# Designing a minibinder against a YbjN domain-containing protein

Target, a YbjN domain-containing protein from a Gemmatimonadota bacterium: MPPQFQNENQAKVYEKVATILKEQFGAQARANDTAPQFNIRAGSAWVTVSVHPINERFTVVRAFSWVVTGAEPTPELRQYLLEENFGMRFGAYAMEPGTNDILFTHALVGEGLDTDELMWTVMAVANTADDGDDKIVQRFGGQRAVDRT

Starting design, a 94-residue minibinder: MRRSRFFETDEELLEFARDVAERMKKAKTPIEAALQDARFVQGAGFDMPEKVKEEVKKMFEEVKEDVEKSEKPEKLKEFIKRAAENLEEFVEEL

In silico complex, binder last:
């Protein structure tokens, strides 16, 4: 069952993203049957890519991974995440409201998006989530989101 | 065979799955339910012990039953039930 789209621009961006992800990841990219999103097995990490309207003319494409669940949300952890974000080329750590989960996330405007931008983003999110989980868990607790093979 | 990325024990994985299921039941919008779908896929990792699979599938069956009985809008009920069904299929394929 295909997702329901709110407008034509969202649908166009969704199809572009679907085409890119299928070409680049094949079976490792799985479209969600109920929402305009994809779950991608990028090496040893999962990345989710979502496609949501900003307005009638523009669409946000967001790539994100869960890095850690159950971390203690201390001032020290918050400072660490902010300082790590300063050095990021793509994306930033974020804490999910209502949980103690730490995500790594990056957003792109979908209308101008091409393969290189999407692929750099997906892989940056995957690699940063995979590299960051051990550091955060070791210092601040919680559970890792990605198993290393 | 790979283990779950988030959790070292079966009990931890079951508690995680239960939290996902509870948040899906409480979702007020399709976006909230889709977020829990993604959270579960990422947190469940790449394999799951068969005993755990059975318990988790029961949790998602309960989501479908509870949502059907709820006062949520029918379109939202259908969305959440479909999401829960997709997660059962994902678990079966692990």
């Amino acid at each position: 069952m295909p997702p329901q789209f709110q407008n034509e621009n969202q649908a166009k961006v969704y199809e572009k993203v679907a085409t890119i992800l299928k070409e680049q990841f094949g079976a490792q990219a799985r479209a969600n049957d109920t929402a305009p999103q994809f779950n991608i097995r990028a090496g040893s990490a999962w990345v989710t890519v979502s496609v949501h309207p900003i307005n009638e003319r523009f669409t946000v494409v967001r790539a994100f991974s869960w890095v850690v669940t159950g971390a203690e949300p201390t001032p020290e952890l918050r400072q660490y995440l902010l300082e790590e974000n300063f050095g990021m080329r793509f994306g930033a750590y974020a804490m999910e409201p209502g949980t103690n989960d730490i995500l790594f996330t990056h957003a792109l405007v979908g209308e101008g998006l091409d393969t290189d931008e999407l692929m750099w983003t997906v892989m940056a999110v995957a690699n940063t989530a995979d590299d960051g989980d051990d550091k955060i868990v070791q210092r601040f607790g919680g559970q890792r989101a990605v198993d290393r093979t | 065979m790979r283990r779950s990325r988030f959790f070292e024990t079966d009990e931890e994985l079951l508690e995680f799955a239960r939290d996902v299921a509870e948040r899906m039941k409480k979702a007020k919008t399709p976006i909230e339910a889709a977020l829990q779908d993604a959270r579960f896929v990422q947190g469940a990792g790449f394999d799951m012990p068969e005993k755990v699979k059975e318990e988790v599938k029961k949790m998602f069956e309960e989501v479908k039953e509870d949502v059907e009985k709820s006062e949520k809008p029918e379109k939202l009920k259908e969305f959440i039930k479909r999401a829960a069904e997709n997660l059962e299929e994902f678990v079966e394929e692990l």

The site centers on target strands carrying W46, T48, F64 and W66, bordered by loops with T34, E96 and D101. The binder lays helix 2 across these strands, sets helix 4 near target residues 30 to 35, and extends its N-terminal loop toward the target's tail. All structures and outcomes here are computed by a prediction model, and none has been tested by experiment.

## Design 1: R to F at position 5, L to A at 35, V to A at 41

This design scores far below the start and has no reliable pose. Binder R5 had formed a salt bridge with target D130, while L35 and V41 rested on target F64 and W46, respectively. Removing a charge and shortening two hydrophobic side chains could each be costly.

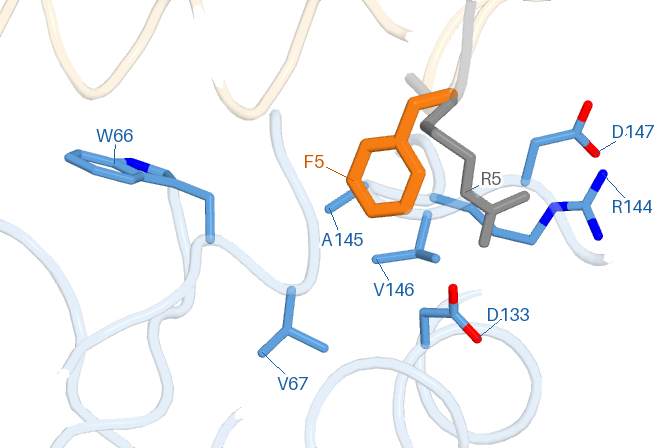
R to F at position 5 near target W66 and D133, overlaid on the earlier pose, with the old side chain gray, the new one orange and target residues blue. In every panel, a dashed line is a polar contact in that particular model; the text goes by what most predictions agree on, which may be fewer bonds.

## Design 2: F to T at position 7, Q to I at 42, F to M at 46

The result is far below the start, with no dependable placement. Binder Q42 had hydrogen bonded to target T48 and the backbone of F64 and W66, which an isoleucine side chain cannot do. The rings of binder F7, against target Q143, and F46, against target W46, also disappear, so the cause may be shared.

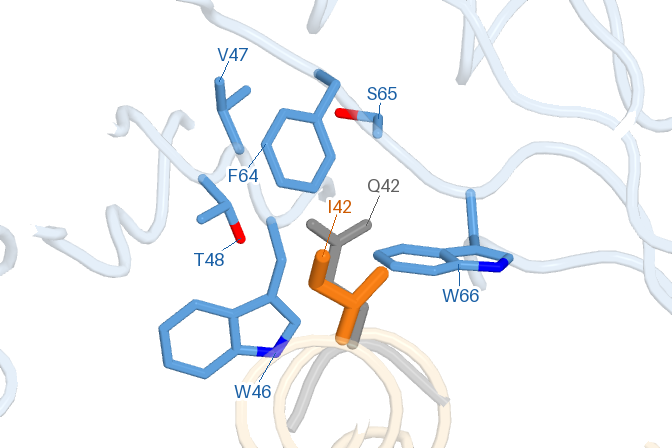
Q to I at position 42, overlaid on the earlier pose, beside target W46, T48 and W66.

## Design 3: R to K at position 5, F to K at 7, N to S at 86, F to E at 90

These mutations score far below the start, and the model cannot place the binder confidently. Lysine preserves the charge at binder position 5, and N86 had only grazed the target. F7 and F90, however, had touched target Q143 and W46, and charged replacements probably suit such packing poorly.

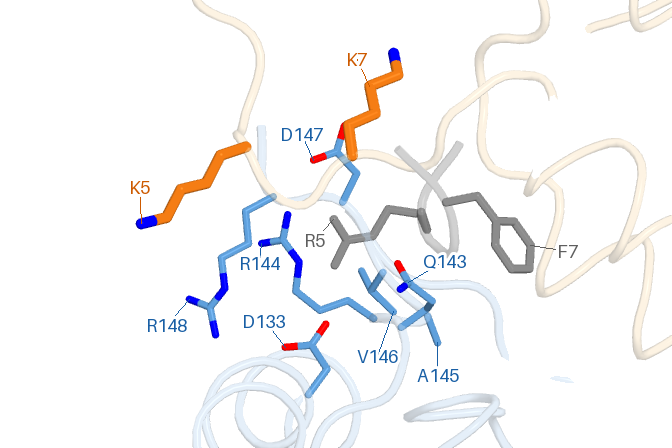
R to K at position 5 and F to K at 7, overlaid on the earlier pose, near target D133, Q143 and R144.

## Design 4: F to R at position 6

This mutation scores above the start and becomes the running best. Binder F6 had lain against target W66, T69, R144 and A145. Arginine instead hydrogen bonds to the backbone of target A145 and touches D147. The pose shifts, and binder R39 gains a salt bridge with target E96, so the benefit may be partly indirect.

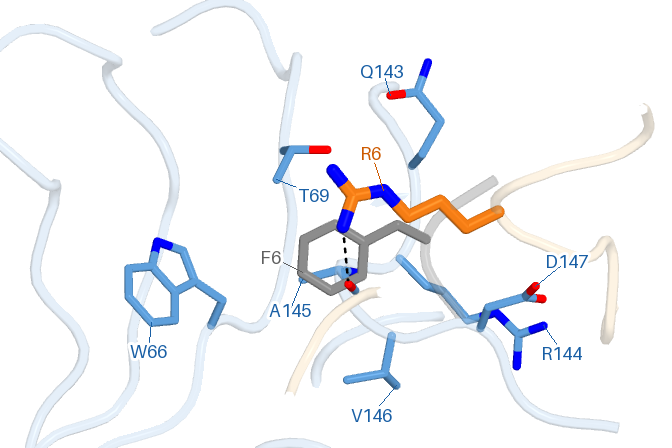
F to R at position 6, with target W66, A145 and D147.

## Design 5: F to H at position 16, Q to H at 42, E to D at 71

The design scores above the running best and replaces it. Only position 42, in helix 2, contacts the target steadily. Histidine retains hydrogen bonds to target T48 and the W66 backbone and adds packing against V47 and S65. A polar ring plausibly suits this spot, though the three mutations cannot be separated. As the pose shifts, binder R6 loses its contacts, and G45 regains a backbone hydrogen bond to target W46.

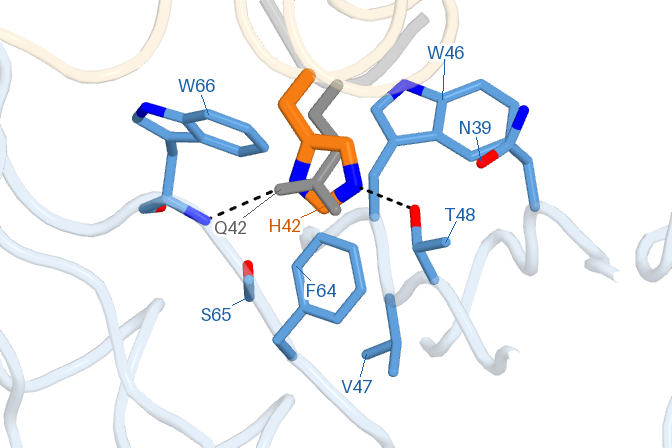
Q to H at position 42, among target W46, V47, T48 and W66.

## Design 6: R to F at position 6, P to I at 30, I to T at 31

This combination falls far below the running best. Binder F6 reaches target W66, V67 and T69, but I30 finds no steady partner and T31 gives up the contact with target H52. Helix 2 also loses its hydrogen bonds to target Q37 and the W66 backbone, and its L35 leaves target F64, suggesting a poorer fit.

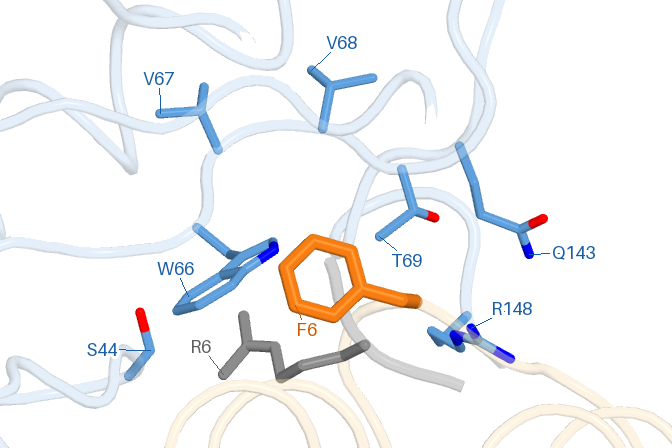
R to F at position 6, beside target W66, V67 and T69.

## Design 7: R to K at position 23, R to N at 39, F to W at 79, A to F at 83

The design scores far below the running best, in a shifted pose. Binder N39 still touches target W66, but arginine's salt bridges to E96 and D101 are gone, a likely cost. In helix 4, W79 and F83 both put bulk against target T34. Position 23 remains marginal.

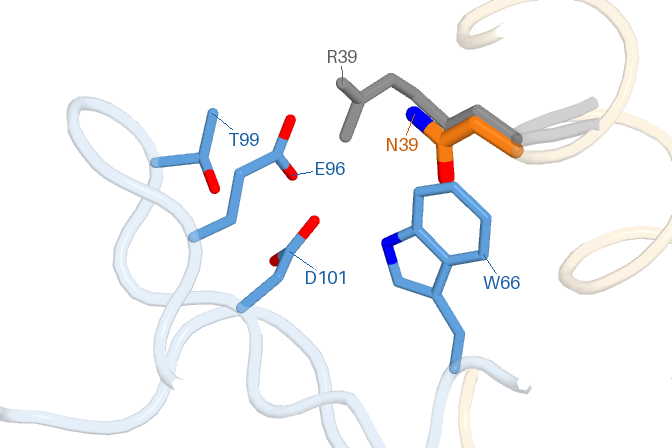
R to N at position 39, with target W66, E96 and D101.

## Design 8: P to I at position 30

Alone, this mutation scores far below the running best and leaves the pose uncertain. Binder P30 had no steady target contact, so lost contacts offer no explanation. Proline may help shape the start of helix 2 in this sequence.

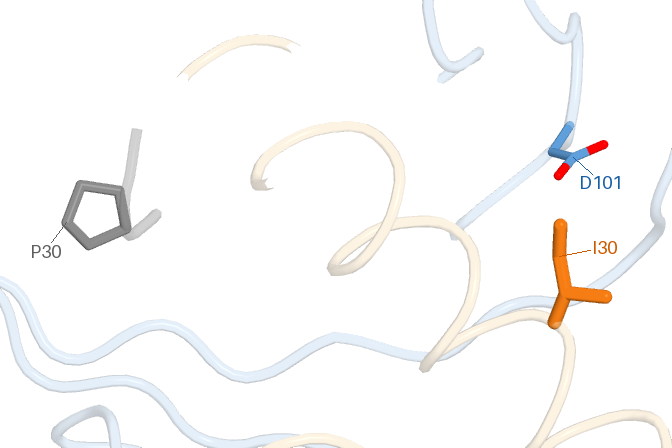
P to I at position 30, overlaid on the earlier pose, with target D101.

## Design 9: R to F at position 6

This reversal scores about level with the running best and is not kept. Where binder R6 had no steady partner, phenylalanine packs against target W66 through T69, and binder R5 gains a hydrogen bond to the W66 backbone. More contacts do not always mean stronger predicted binding.

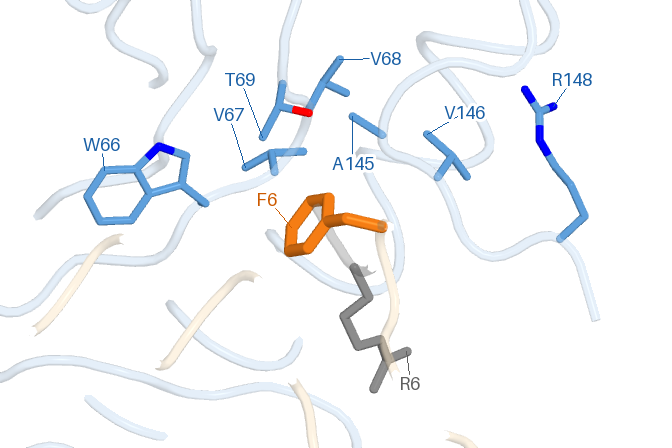
R to F at position 6, next to target W66, V67, V68 and T69.

## Design 10: R to F at position 6, P to I at 30, I to T at 31, F to L at 79

Together these score above the running best, and all four are carried forward. Binder F6 lies along target W66 through T69, T31 only brushes H52, and I30 and L79 both meet target T34. Binder D37 switches its hydrogen bond from target N32 to N39, and H42 gains one to the target W46 backbone.

Only L79 distinguishes this design from design 6, so it accounts for the difference in this background. The smaller side chain may leave room for I30 beside target T34.

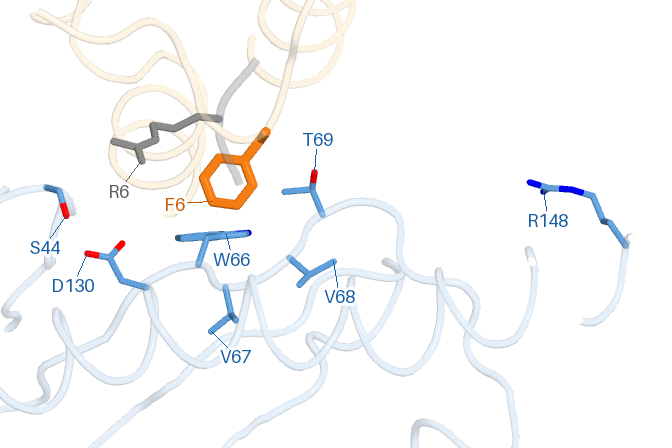
R to F at position 6, with target W66 through T69 and D130.

## Design 11: D to E at position 37, H to Q at 42, M to I at 48, N to D at 86

This set scores below the running best. Binder E37 bonds to target N32 instead of N39, and Q42 trades a hydrogen bond to the target W46 backbone for one to F64. Binder D86 replaces a hydrogen bond to target D33 with a potentially repulsive like charge. Position 48 makes no steady contact, and no single cause can be assigned.

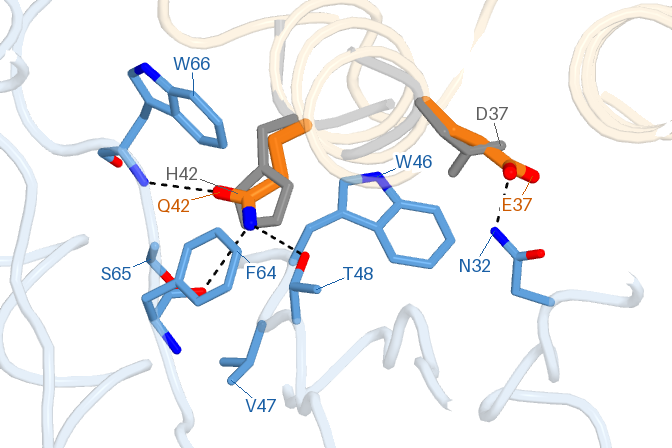
H to Q at position 42 and D to E at 37, with target N32, W46, T48 and W66.

## Design 12: L to M at position 35

Methionine scores below the running best. It keeps leucine's contact with target F64 and also reaches W66, so the contacts do not explain the drop. Branched, less flexible leucine may simply fit better.

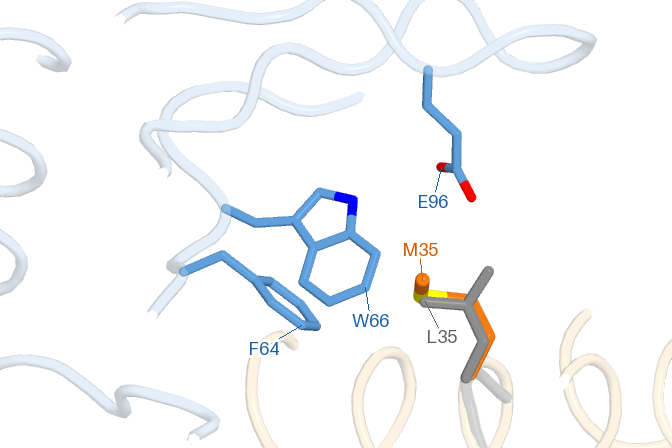
L to M at position 35, near target F64, W66 and E96.

## Design 13: R to H at position 2, R to M at 39, L to Y at 79, E to R at 93

The outcome is far below the running best. Binder M39 packs against target W66 and L103 but cannot pair with E96 or D101. Binder R93 turns a salt bridge with target R30 into a meeting of positive charges. Y79 restores a ring beside target T34, while position 2 stays out of steady contact. The lost charge pairs are plausible contributors.

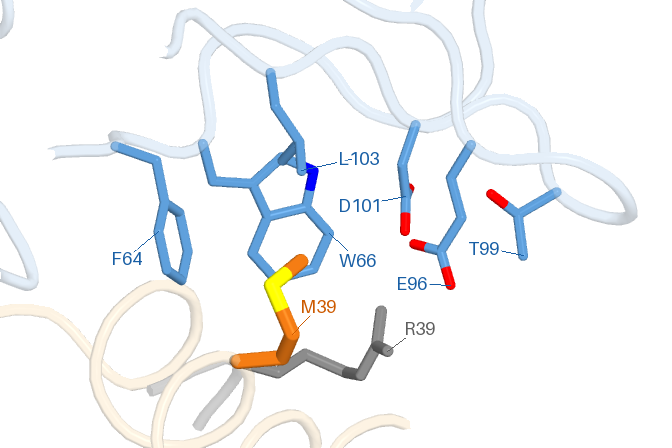
R to M at position 39, among target W66, E96, D101 and L103.

## Design 14: F to N at position 7, A to E at 34, A to Y at 38, G to M at 45

This design scores far below the running best, without a trustworthy pose. Binder F7 had only skimmed target T69, but the three small residues sat close: A34 and G45 made backbone hydrogen bonds to target Q37 and W46, and A38 lay against target T48 and F64. Larger side chains probably crowd the interface.

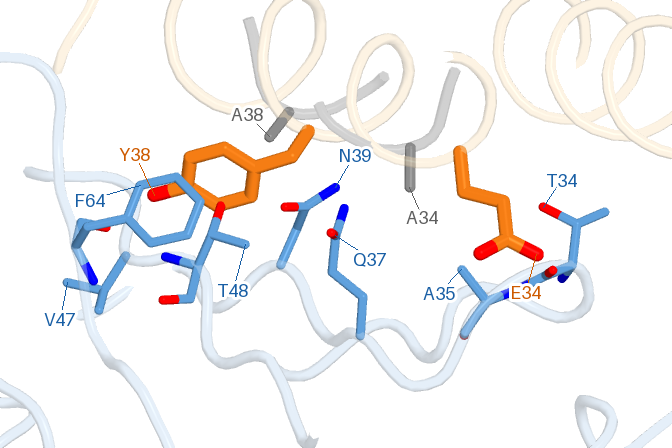
A to Y at position 38 and A to E at 34, overlaid on the earlier pose, near target Q37, T48 and F64.

## Design 15: F to N at position 6, L to F at 35, H to N at 42

These changes land far below the running best and yield no reliable complex. Asparagine may be too short to reproduce binder H42's hydrogen bonds, and phenylalanine may be too bulky at position 35, against target F64. The binder also gives up the ring that lay along target W66 through T69.

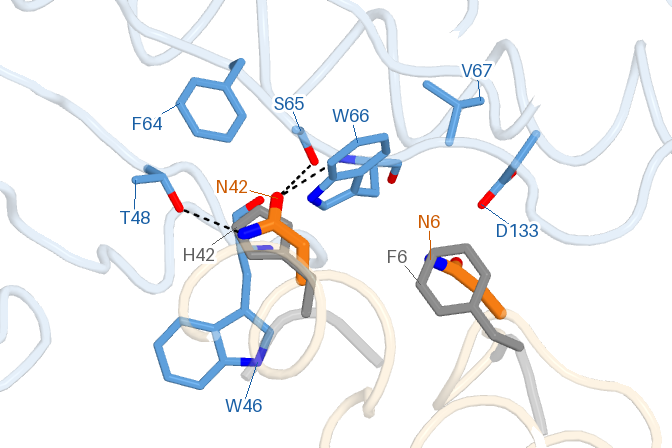
H to N at position 42 and F to N at 6, overlaid on the earlier pose, with target W46, T48 and W66.

## Design 16: M to I at position 48

Isoleucine scores below the running best. Neither side chain at this binder loop position contacts the target steadily, yet binder A38 loses touch with target F64. The effect is presumably indirect, perhaps through the loop's shape.

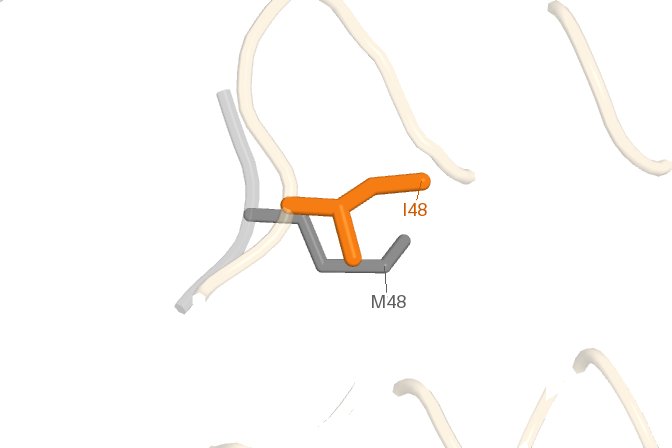
M to I at position 48, with no target residue near enough to draw.

## What this target wants from a binder

Design 10 is the overall best, scoring far above the start with a confidently predicted interface. It differs from the start by H16, I30, T31, H42, D71 and L79.

Final design: MRRSRFFETDEELLEHARDVAERMKKAKTITEAALQDARFVHGAGFDMPEKVKEEVKKMFEEVKEDVEKSDKPEKLKELIKRAAENLEEFVEEL

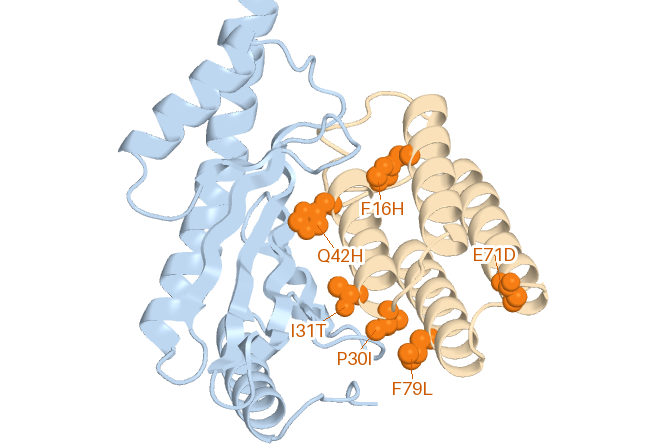
The final complex, with the target pale blue, the binder pale orange and side chains that differ from the start as orange spheres.

The predictions favor a helix lying close against the target strands. Binder position 42 suits a polar side chain, histidine or glutamine, that reaches target T48 and the neighboring backbone. Binder L35 covers target F64, and V41, F46 and F90 gather around target W46. Small residues appear preferable at binder positions 34, 38 and 45.

At the edges, the favored designs match charges: binder R39 with target E96 and D101, R5 with target D130 and D133, R82 with target D33, and E93 with target R30. Beside target T34, binder I30 is favored with leucine rather than phenylalanine at 79. Position 6 accepts phenylalanine or arginine, depending on context.

The predictions discourage bulk at the close-packed positions, removal of the charge at binder position 39, and like charges facing target R30 or D33, although these lessons come from combined mutations. They also argue for care with residues that lack steady target contacts, such as binder M48.